# Nanobody variants against a LytTR family transcriptional regulator

Target, a bacterial LytTR family transcriptional regulator: MKMIAIEDVVYFQAEDKYTKVVTGDGEALIRKSIKDLFEELDADAFWQIHRGTIVNLRAIARVDRDWRDQPVITLKGRDEKLTVSRTFAHRFKAM

Starting nanobody, numbered sequentially along the chain: QVQLVESGGGLVQAGGSLRLSCAASGFTVSTKNMGWYRQAPGKQRELVAAISSGGSTDVGDSVKGRFTISRGNAKNTVYLQMNSLSVEDTAVYYCARLLFKSLVDQYIVAQGYWGQGTQVTVSS

Predicted complex (target, then binder):
């Protein structure tokens, strides 16, 4: 049995029938939907940014704006960027 | 306020048995996935047993056949029965709420150490 601390999760991302759990060390798959998963998380530590994506706020290096003024998230120590959909962008206005 | 209080640790001779208790307050253990993890000095945390809200159990390979997790819903308590103890089982034992299980026996664990744990020391 392998243990993953919730604090070590970078983001969750829906992937077909599963949700991908991304950590610094790799990935895991769970059967929880993004909706059900978000209900179990600390909302001060994890924010939904897309209908299919939840990010750990502590994993964010910075938040920039694209040409449409939508938030784009740069993650600590990773190359991929996460986009924030319009429905979820309101929490990032001060960032 | 969520609290978990571990008890039942102590000094035991190799081959002996102990039963650990984890009394929970602030939530109902029967509605949650619960587990026991341990940490020995200089070692990484190891999840040794898990019980789902539905009552399904799982145990780590290192303790399989020796440890059994259960719960007493009337007492809002999770138990770890530890048999055939060896020196390698010496550690501080913590109970924890488990958030999710992956498809390949990985468990995502809520932070922490809501209690101080209980020391188990196995002498030869």

All structures and binding changes here are computed predictions, and none is confirmed by measurement.

## L99V and A110S

With L99V and A110S, the binder is predicted to grip the target far worse than the starting design, which remains the reference. In the binder's CDR3 loop, L99 rests against target I6 and A110 grazes it. The candidate has no reliable pose, so contacts cannot show which swap is responsible.

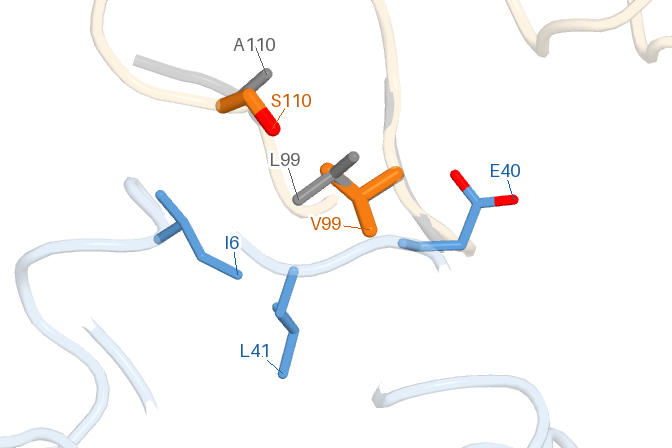
L99V and A110S near target I6, E40 and L41, with old side chains gray, new ones orange and target residues blue. These views use one predicted model apiece and draw its polar contacts as dashes; the description keeps to bonds found in a majority of the models.

## D58N and A110F

Our model estimates that D58N with A110F boosts binding, and this candidate becomes the reference. In CDR2, N58 gives up the aspartate's contact with target M1. F110 lies along target M3, I4 and A5 and forms backbone hydrogen bonds with I4 and I6. Binder V109 makes those bonds in the starting design, so the strand pairing appears to slide by one residue. The ring's added nonpolar contact is a plausible source of the gain, though neither swap is tested alone.

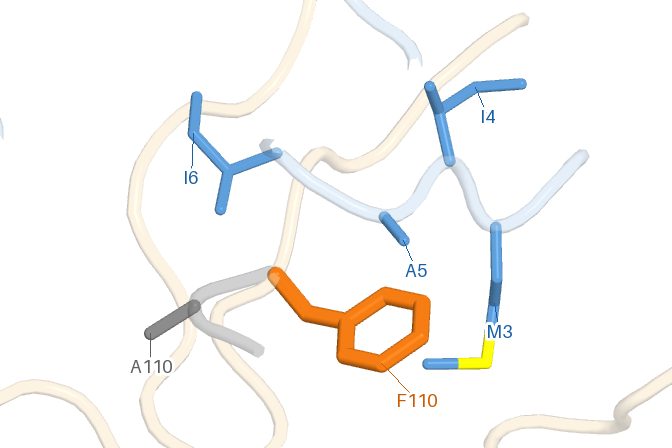
A110F with target M3, I4, A5 and I6.

## F100I and F110I

For F100I with F110I, the computed verdict is detrimental. Binder I100 keeps target I30 and K32 but no longer reaches F12 or L37. I110 only brushes target I6 and E40, without the backbone bonds, and the pose moves. Shorter, branched side chains probably fill these two sites less well than the rings.

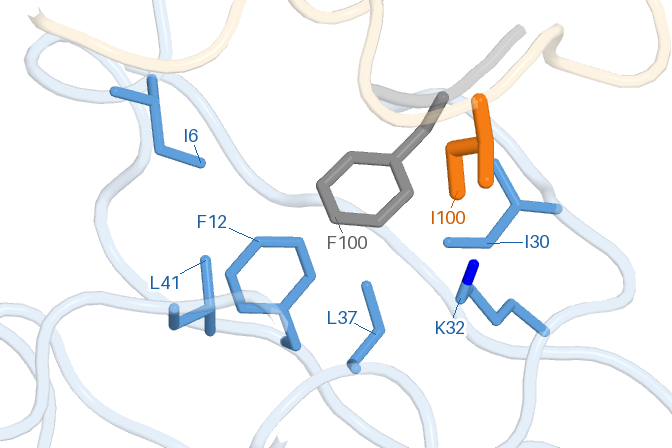
F100I among target F12, I30, K32 and L37.

## F100V

The F100V candidate is predicted to engage the target far less strongly than the reference does. Valine holds target I30 and K32 but loses F12 and L37, and binder L99 moves from target I6 to L37 and E40. In this background, removing the ring likely leaves a hydrophobic patch underfilled.

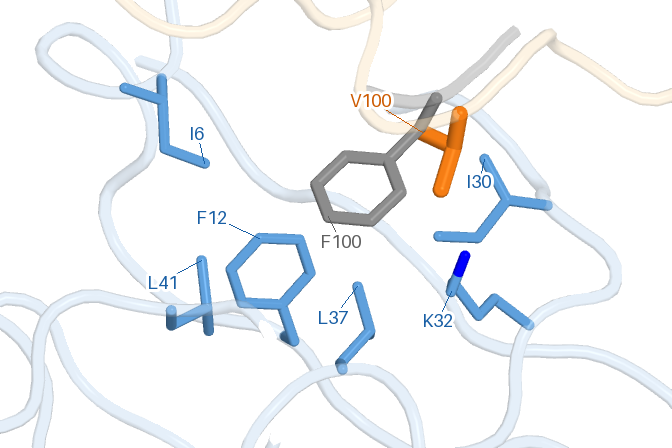
F100V among target I6, F12, I30, K32 and L37.

## R97M and Q111W

The sequence containing R97M and Q111W is expected to bind far more loosely. In the reference's CDR3, R97 forms a salt bridge with target E40, and Q111 sits against target I6. Methionine removes the charge and tryptophan adds bulk, but the candidate cannot be placed with confidence, leaving the cause open.

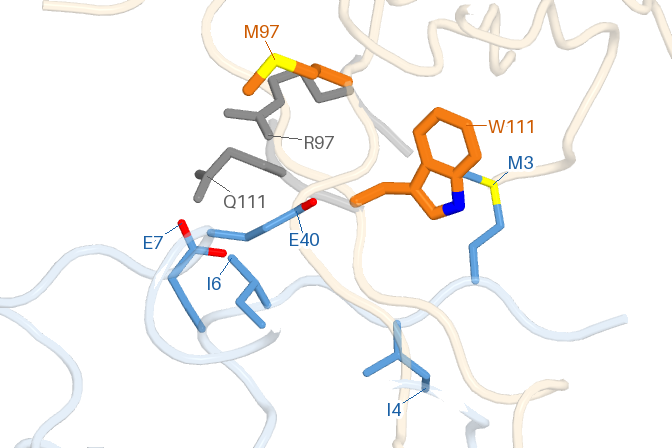
R97M and Q111W laid onto the reference pose, near target I6, E7 and E40.

## V104G

With V104G, the binder is predicted to grip the target better, and the swap is carried into the reference. Neither residue at this CDR3 position holds a lasting target contact. Elsewhere, binder R97 loses its salt bridge to target E40, and L103 leaves target I30. The contacts do not explain the gain, although glycine may let the loop turn with less strain.

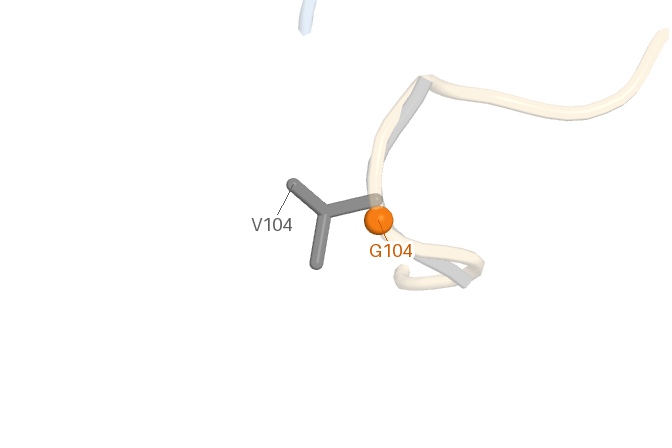
V104G, with no target residue near enough to draw.

## I108F and F110W

Our model estimates that I108F with F110W diminishes binding. In the reference, binder I108 covers target M1 and M3 and pairs its backbone with K2 and I4. In the candidate's altered pose, F108 meets target I4, I6, V9 and V21, while W110 meets I6, E7, L41, D42 and F46. Both positions lose their backbone hydrogen bonds, suggesting that the new packing does not make up for the disturbed strand pairing.

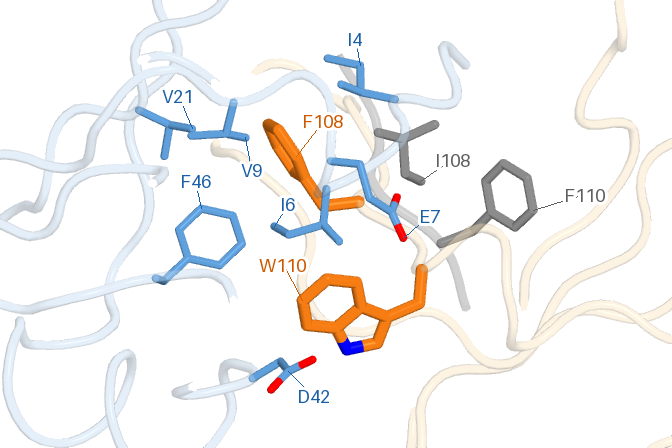
I108F and F110W near target I4, I6, V9, V21 and F46, with the old binder laid onto the new pose.

## K101N and F110L

The predicted verdict on K101N with F110L is strongly detrimental. Binder position 101 trades target M1 for contact with I30 and a hydrogen bond to the L29 backbone. L110 touches only target I6, with no backbone pairing, and F100 loses target F12 and I30 as the binder repositions. A new salt bridge from the binder's own K32 to target E40 apparently cannot compensate.

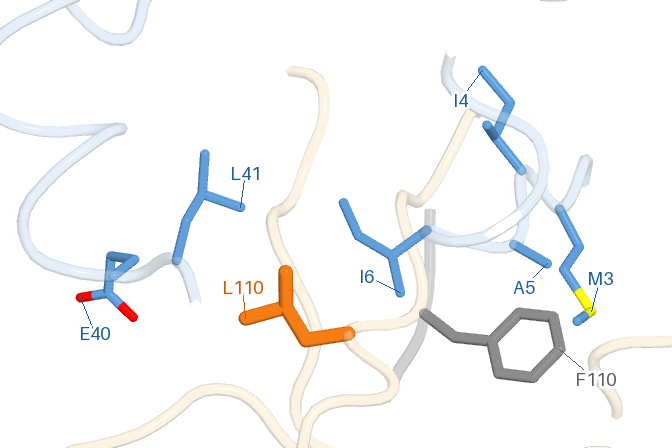
F110L with target M3, I4, A5 and I6.

## F100R and Q106D

The candidate with F100R and Q106D is modelled as engaging the target far less strongly than the reference does. Binder F100 is surrounded by target I6, F12, I30, K32 and L37, and Q106 pairs its backbone with target K2. No dependable pose emerges after the swaps. Burying arginine in such a nonpolar site is probably costly, but Q106D may contribute too.

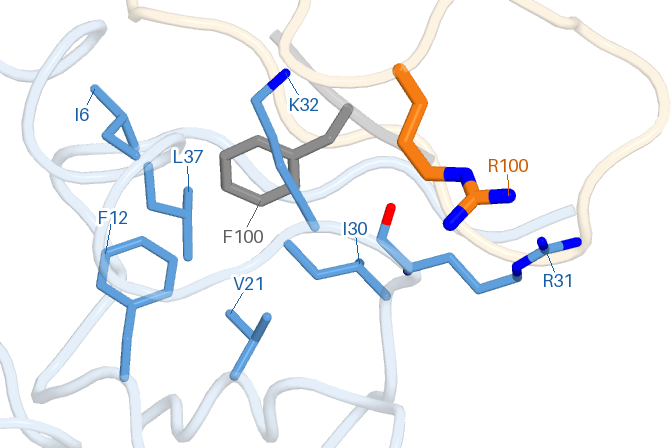
F100R among target I6, F12, I30, K32 and L37.

## I108Y

The sequence containing I108Y is predicted to bind far more loosely. Tyrosine keeps the backbone bonds to target K2 and I4 and the contact with M1, but loses M3. Binder K101 also leaves target M1, and Q111 leaves I6 and E7. Backbone pairing alone seems insufficient, and isoleucine may fit the two methionines better than a large ring with a polar tip.

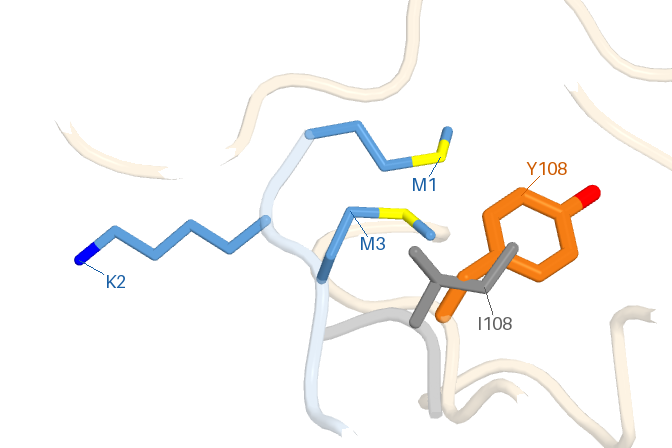
I108Y beside target M1, K2 and M3.

## Y107E

With Y107E, the binder is expected to grip the target far worse. Binder Y107 spreads across target K2, I4, G26 and A28, whereas glutamate makes only a backbone hydrogen bond with K2. The pose changes, and binder Q106 loses its own bond to K2. This surface likely needs the ring's coverage more than a negative charge near the lysine.

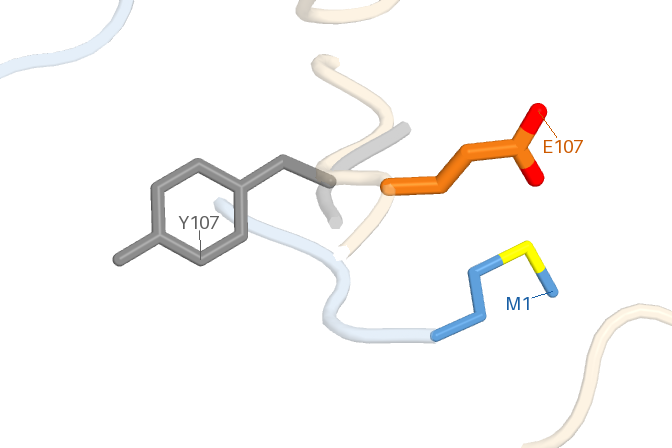
Y107E near target M1, with the old binder laid onto the new pose.

## Y107V and G112E

Our model estimates that Y107V with G112E sharply diminishes binding. Valine is probably too small for the surface under binder Y107. G112 lightly touches target E7, so a glutamate there could be repelled. With no trustworthy pose for the candidate, both explanations stay tentative.

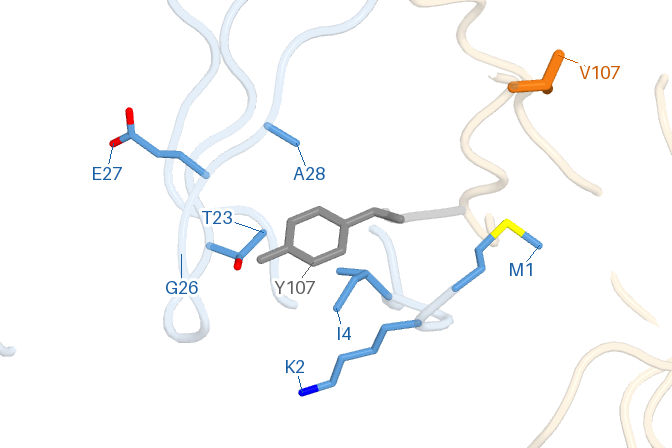
Y107V laid onto the reference pose, near target K2, I4, G26 and A28.

## S102Y and D105I

For S102Y with D105I, the computed verdict is strongly detrimental. Both original CDR3 residues are peripheral: S102 skims target A28, L29 and I30, and D105 skims M1. The candidate has no settled pose, and these slight contacts do not account for the loss. Crowding or a changed loop shape is possible.

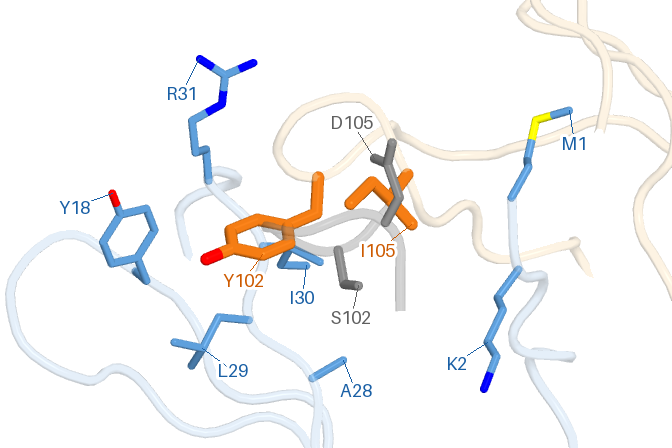
S102Y and D105I near target M1, A28, L29 and I30.

## S102T and I108Y

The candidate with S102T and I108Y is predicted to engage the target less strongly than the reference does. Binder Y108 again loses target M3, while T102 settles against A28 and I30. The penalty is milder than for I108Y alone, so threonine's extra methyl group may recover some packing in this background.

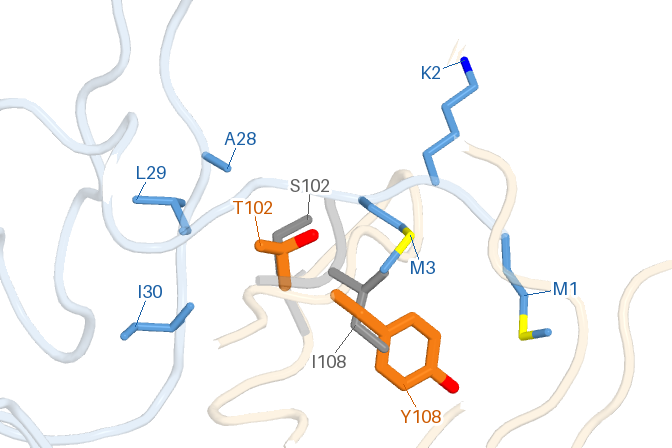
S102T and I108Y with target M1, M3, A28 and I30.

## I108V and Q111N

The sequence containing I108V and Q111N is expected to bind more loosely. Each swap removes one carbon. Binder V108 keeps its backbone bonds and target M1 but misses M3, while N111 only grazes target I6 and loses the hydrogen bond to E7. Reduced reach at either position could explain the result.

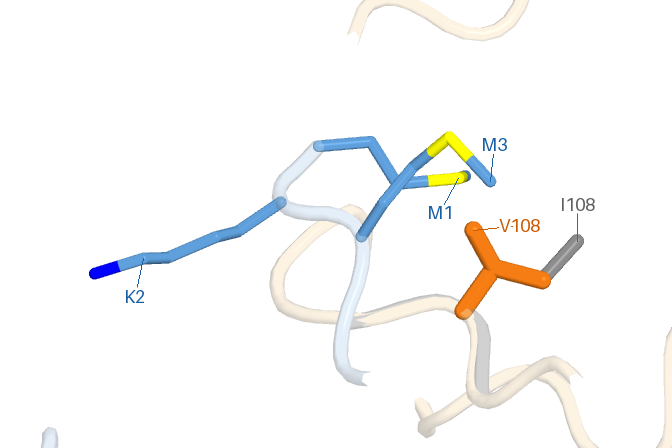
I108V beside target M1, K2 and M3.

## F100V and V109F

With F100V and V109F, the binder is predicted to grip the target better, and both swaps enter the reference. Binder V109 touches only target I6, whereas F109 reaches I4, I6, V9, V21 and I30. V100 retains just target I30 and K32, and binder Q111 moves its hydrogen bond from target E7 to the E40 backbone.

F100V alone is strongly unfavorable in an earlier background, so its effect appears to depend on its neighbors. Rings at 100 and 109 both reach target I6 and I30. The new ring may therefore take over part of the same hydrophobic patch, with valine leaving it room.

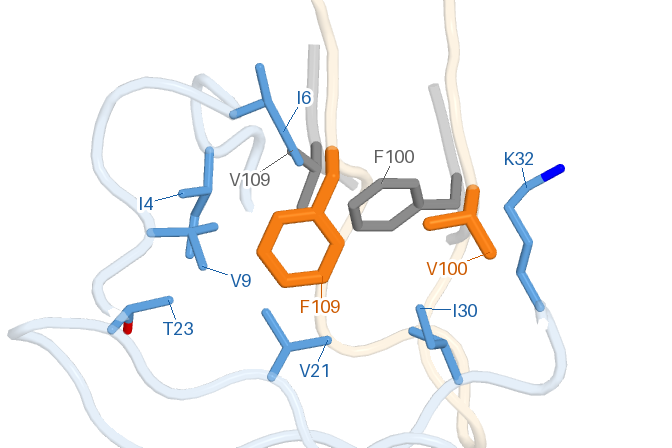
F100V and V109F with target I4, I6, V9, V21, I30 and K32.

## S102K and Y107W

Our model estimates that S102K with Y107W greatly diminishes binding. In the reference, binder Y107 lies on target K2, I4 and A28, and S102 also sits close to A28. Enlarging both might crowd this area, but the candidate's pose is too uncertain to tell.

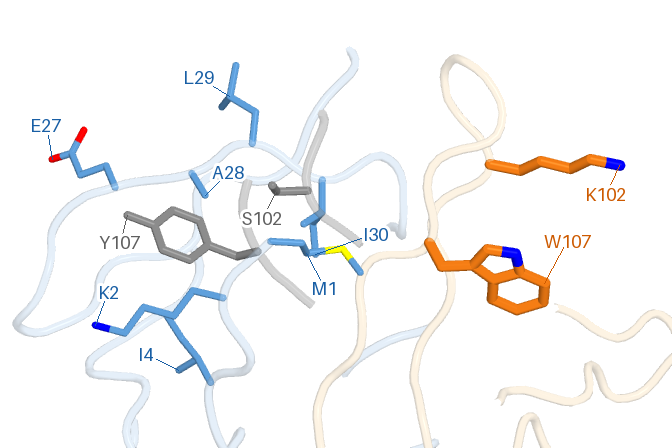
S102K and Y107W laid onto the reference pose, near target K2, I4, A28 and I30.

## V100I and Q106T

The predicted verdict on V100I with Q106T is strongly detrimental. Binder I100 keeps target K32 but trades I30 for L37, E40 and L41, while T106 preserves the backbone bond to K2. Binder R45, L99 and K101 lose target M3, E40 and M1, respectively. Isoleucine may fit poorly alongside F109, or threonine may reshape the loop, and this pair cannot separate the two.

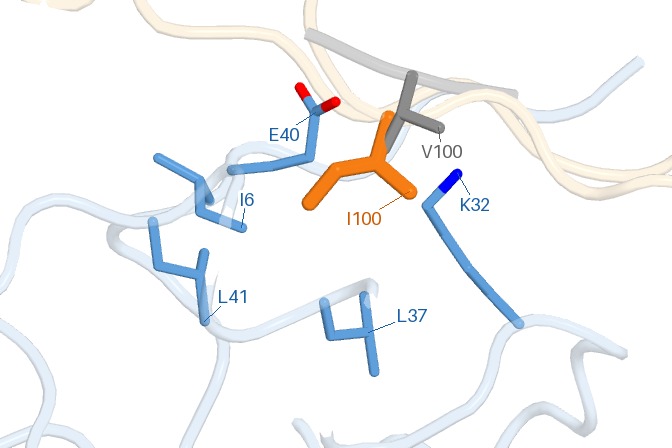
V100I near target K32, L37, E40 and L41, with the old binder laid onto the new pose.

## The resulting design

The best design of the series carries D58N, F100V, V104G, V109F and A110F, and is predicted to bind far better than the start, with a confidently modelled interface.

Final sequence: QVQLVESGGGLVQAGGSLRLSCAASGFTVSTKNMGWYRQAPGKQRELVAAISSGGSTNVGDSVKGRFTISRGNAKNTVYLQMNSLSVEDTAVYYCARLLVKSLGDQYIFFQGYWGQGTQVTVSS

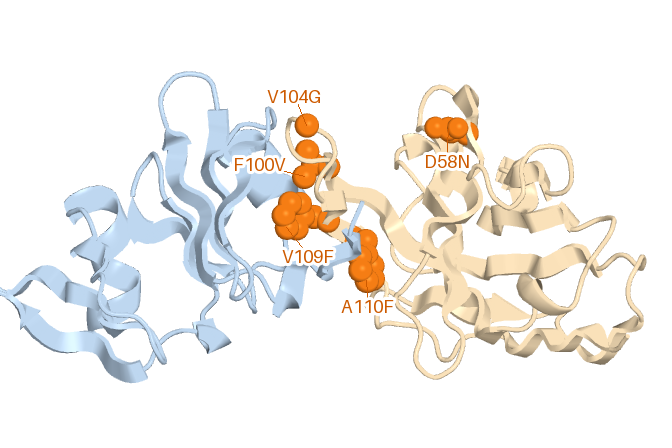
The whole final complex, with the target pale blue, the binder pale orange and side chains that differ from the start as orange spheres.

## What this target wants from a binder

The predictions favor a CDR3 that pairs with the target's N-terminal strand, with the backbones of binder 106, 108 and 110 bonding to target K2, I4 and I6. Side chains along this stretch fit best as tyrosine at 107, isoleucine at 108 against target M1 and M3, and phenylalanine at 110 over M3, I4 and A5. Framework residues Y37, R45 and L47 also surround target M3, while binder L103 holds a second strand at target L29.

The hydrophobic patch around target I6 and I30 favors a phenylalanine from the binder. F100 can supply it, but F109 paired with a small V100 ranks higher. Away from the contacts, glycine is preferred over valine at binder 104.

The predictions argue against removing the ring at 100 without supplying one at 109, and against glutamate at 107 or tyrosine at 108. Every candidate that replaces Y107, I108 or F110 ranks lower, as do those with arginine at 100 or a large residue at 102, though most of that evidence comes from paired swaps. Added salt bridges to target E40 do not rescue candidates that lose nonpolar fit.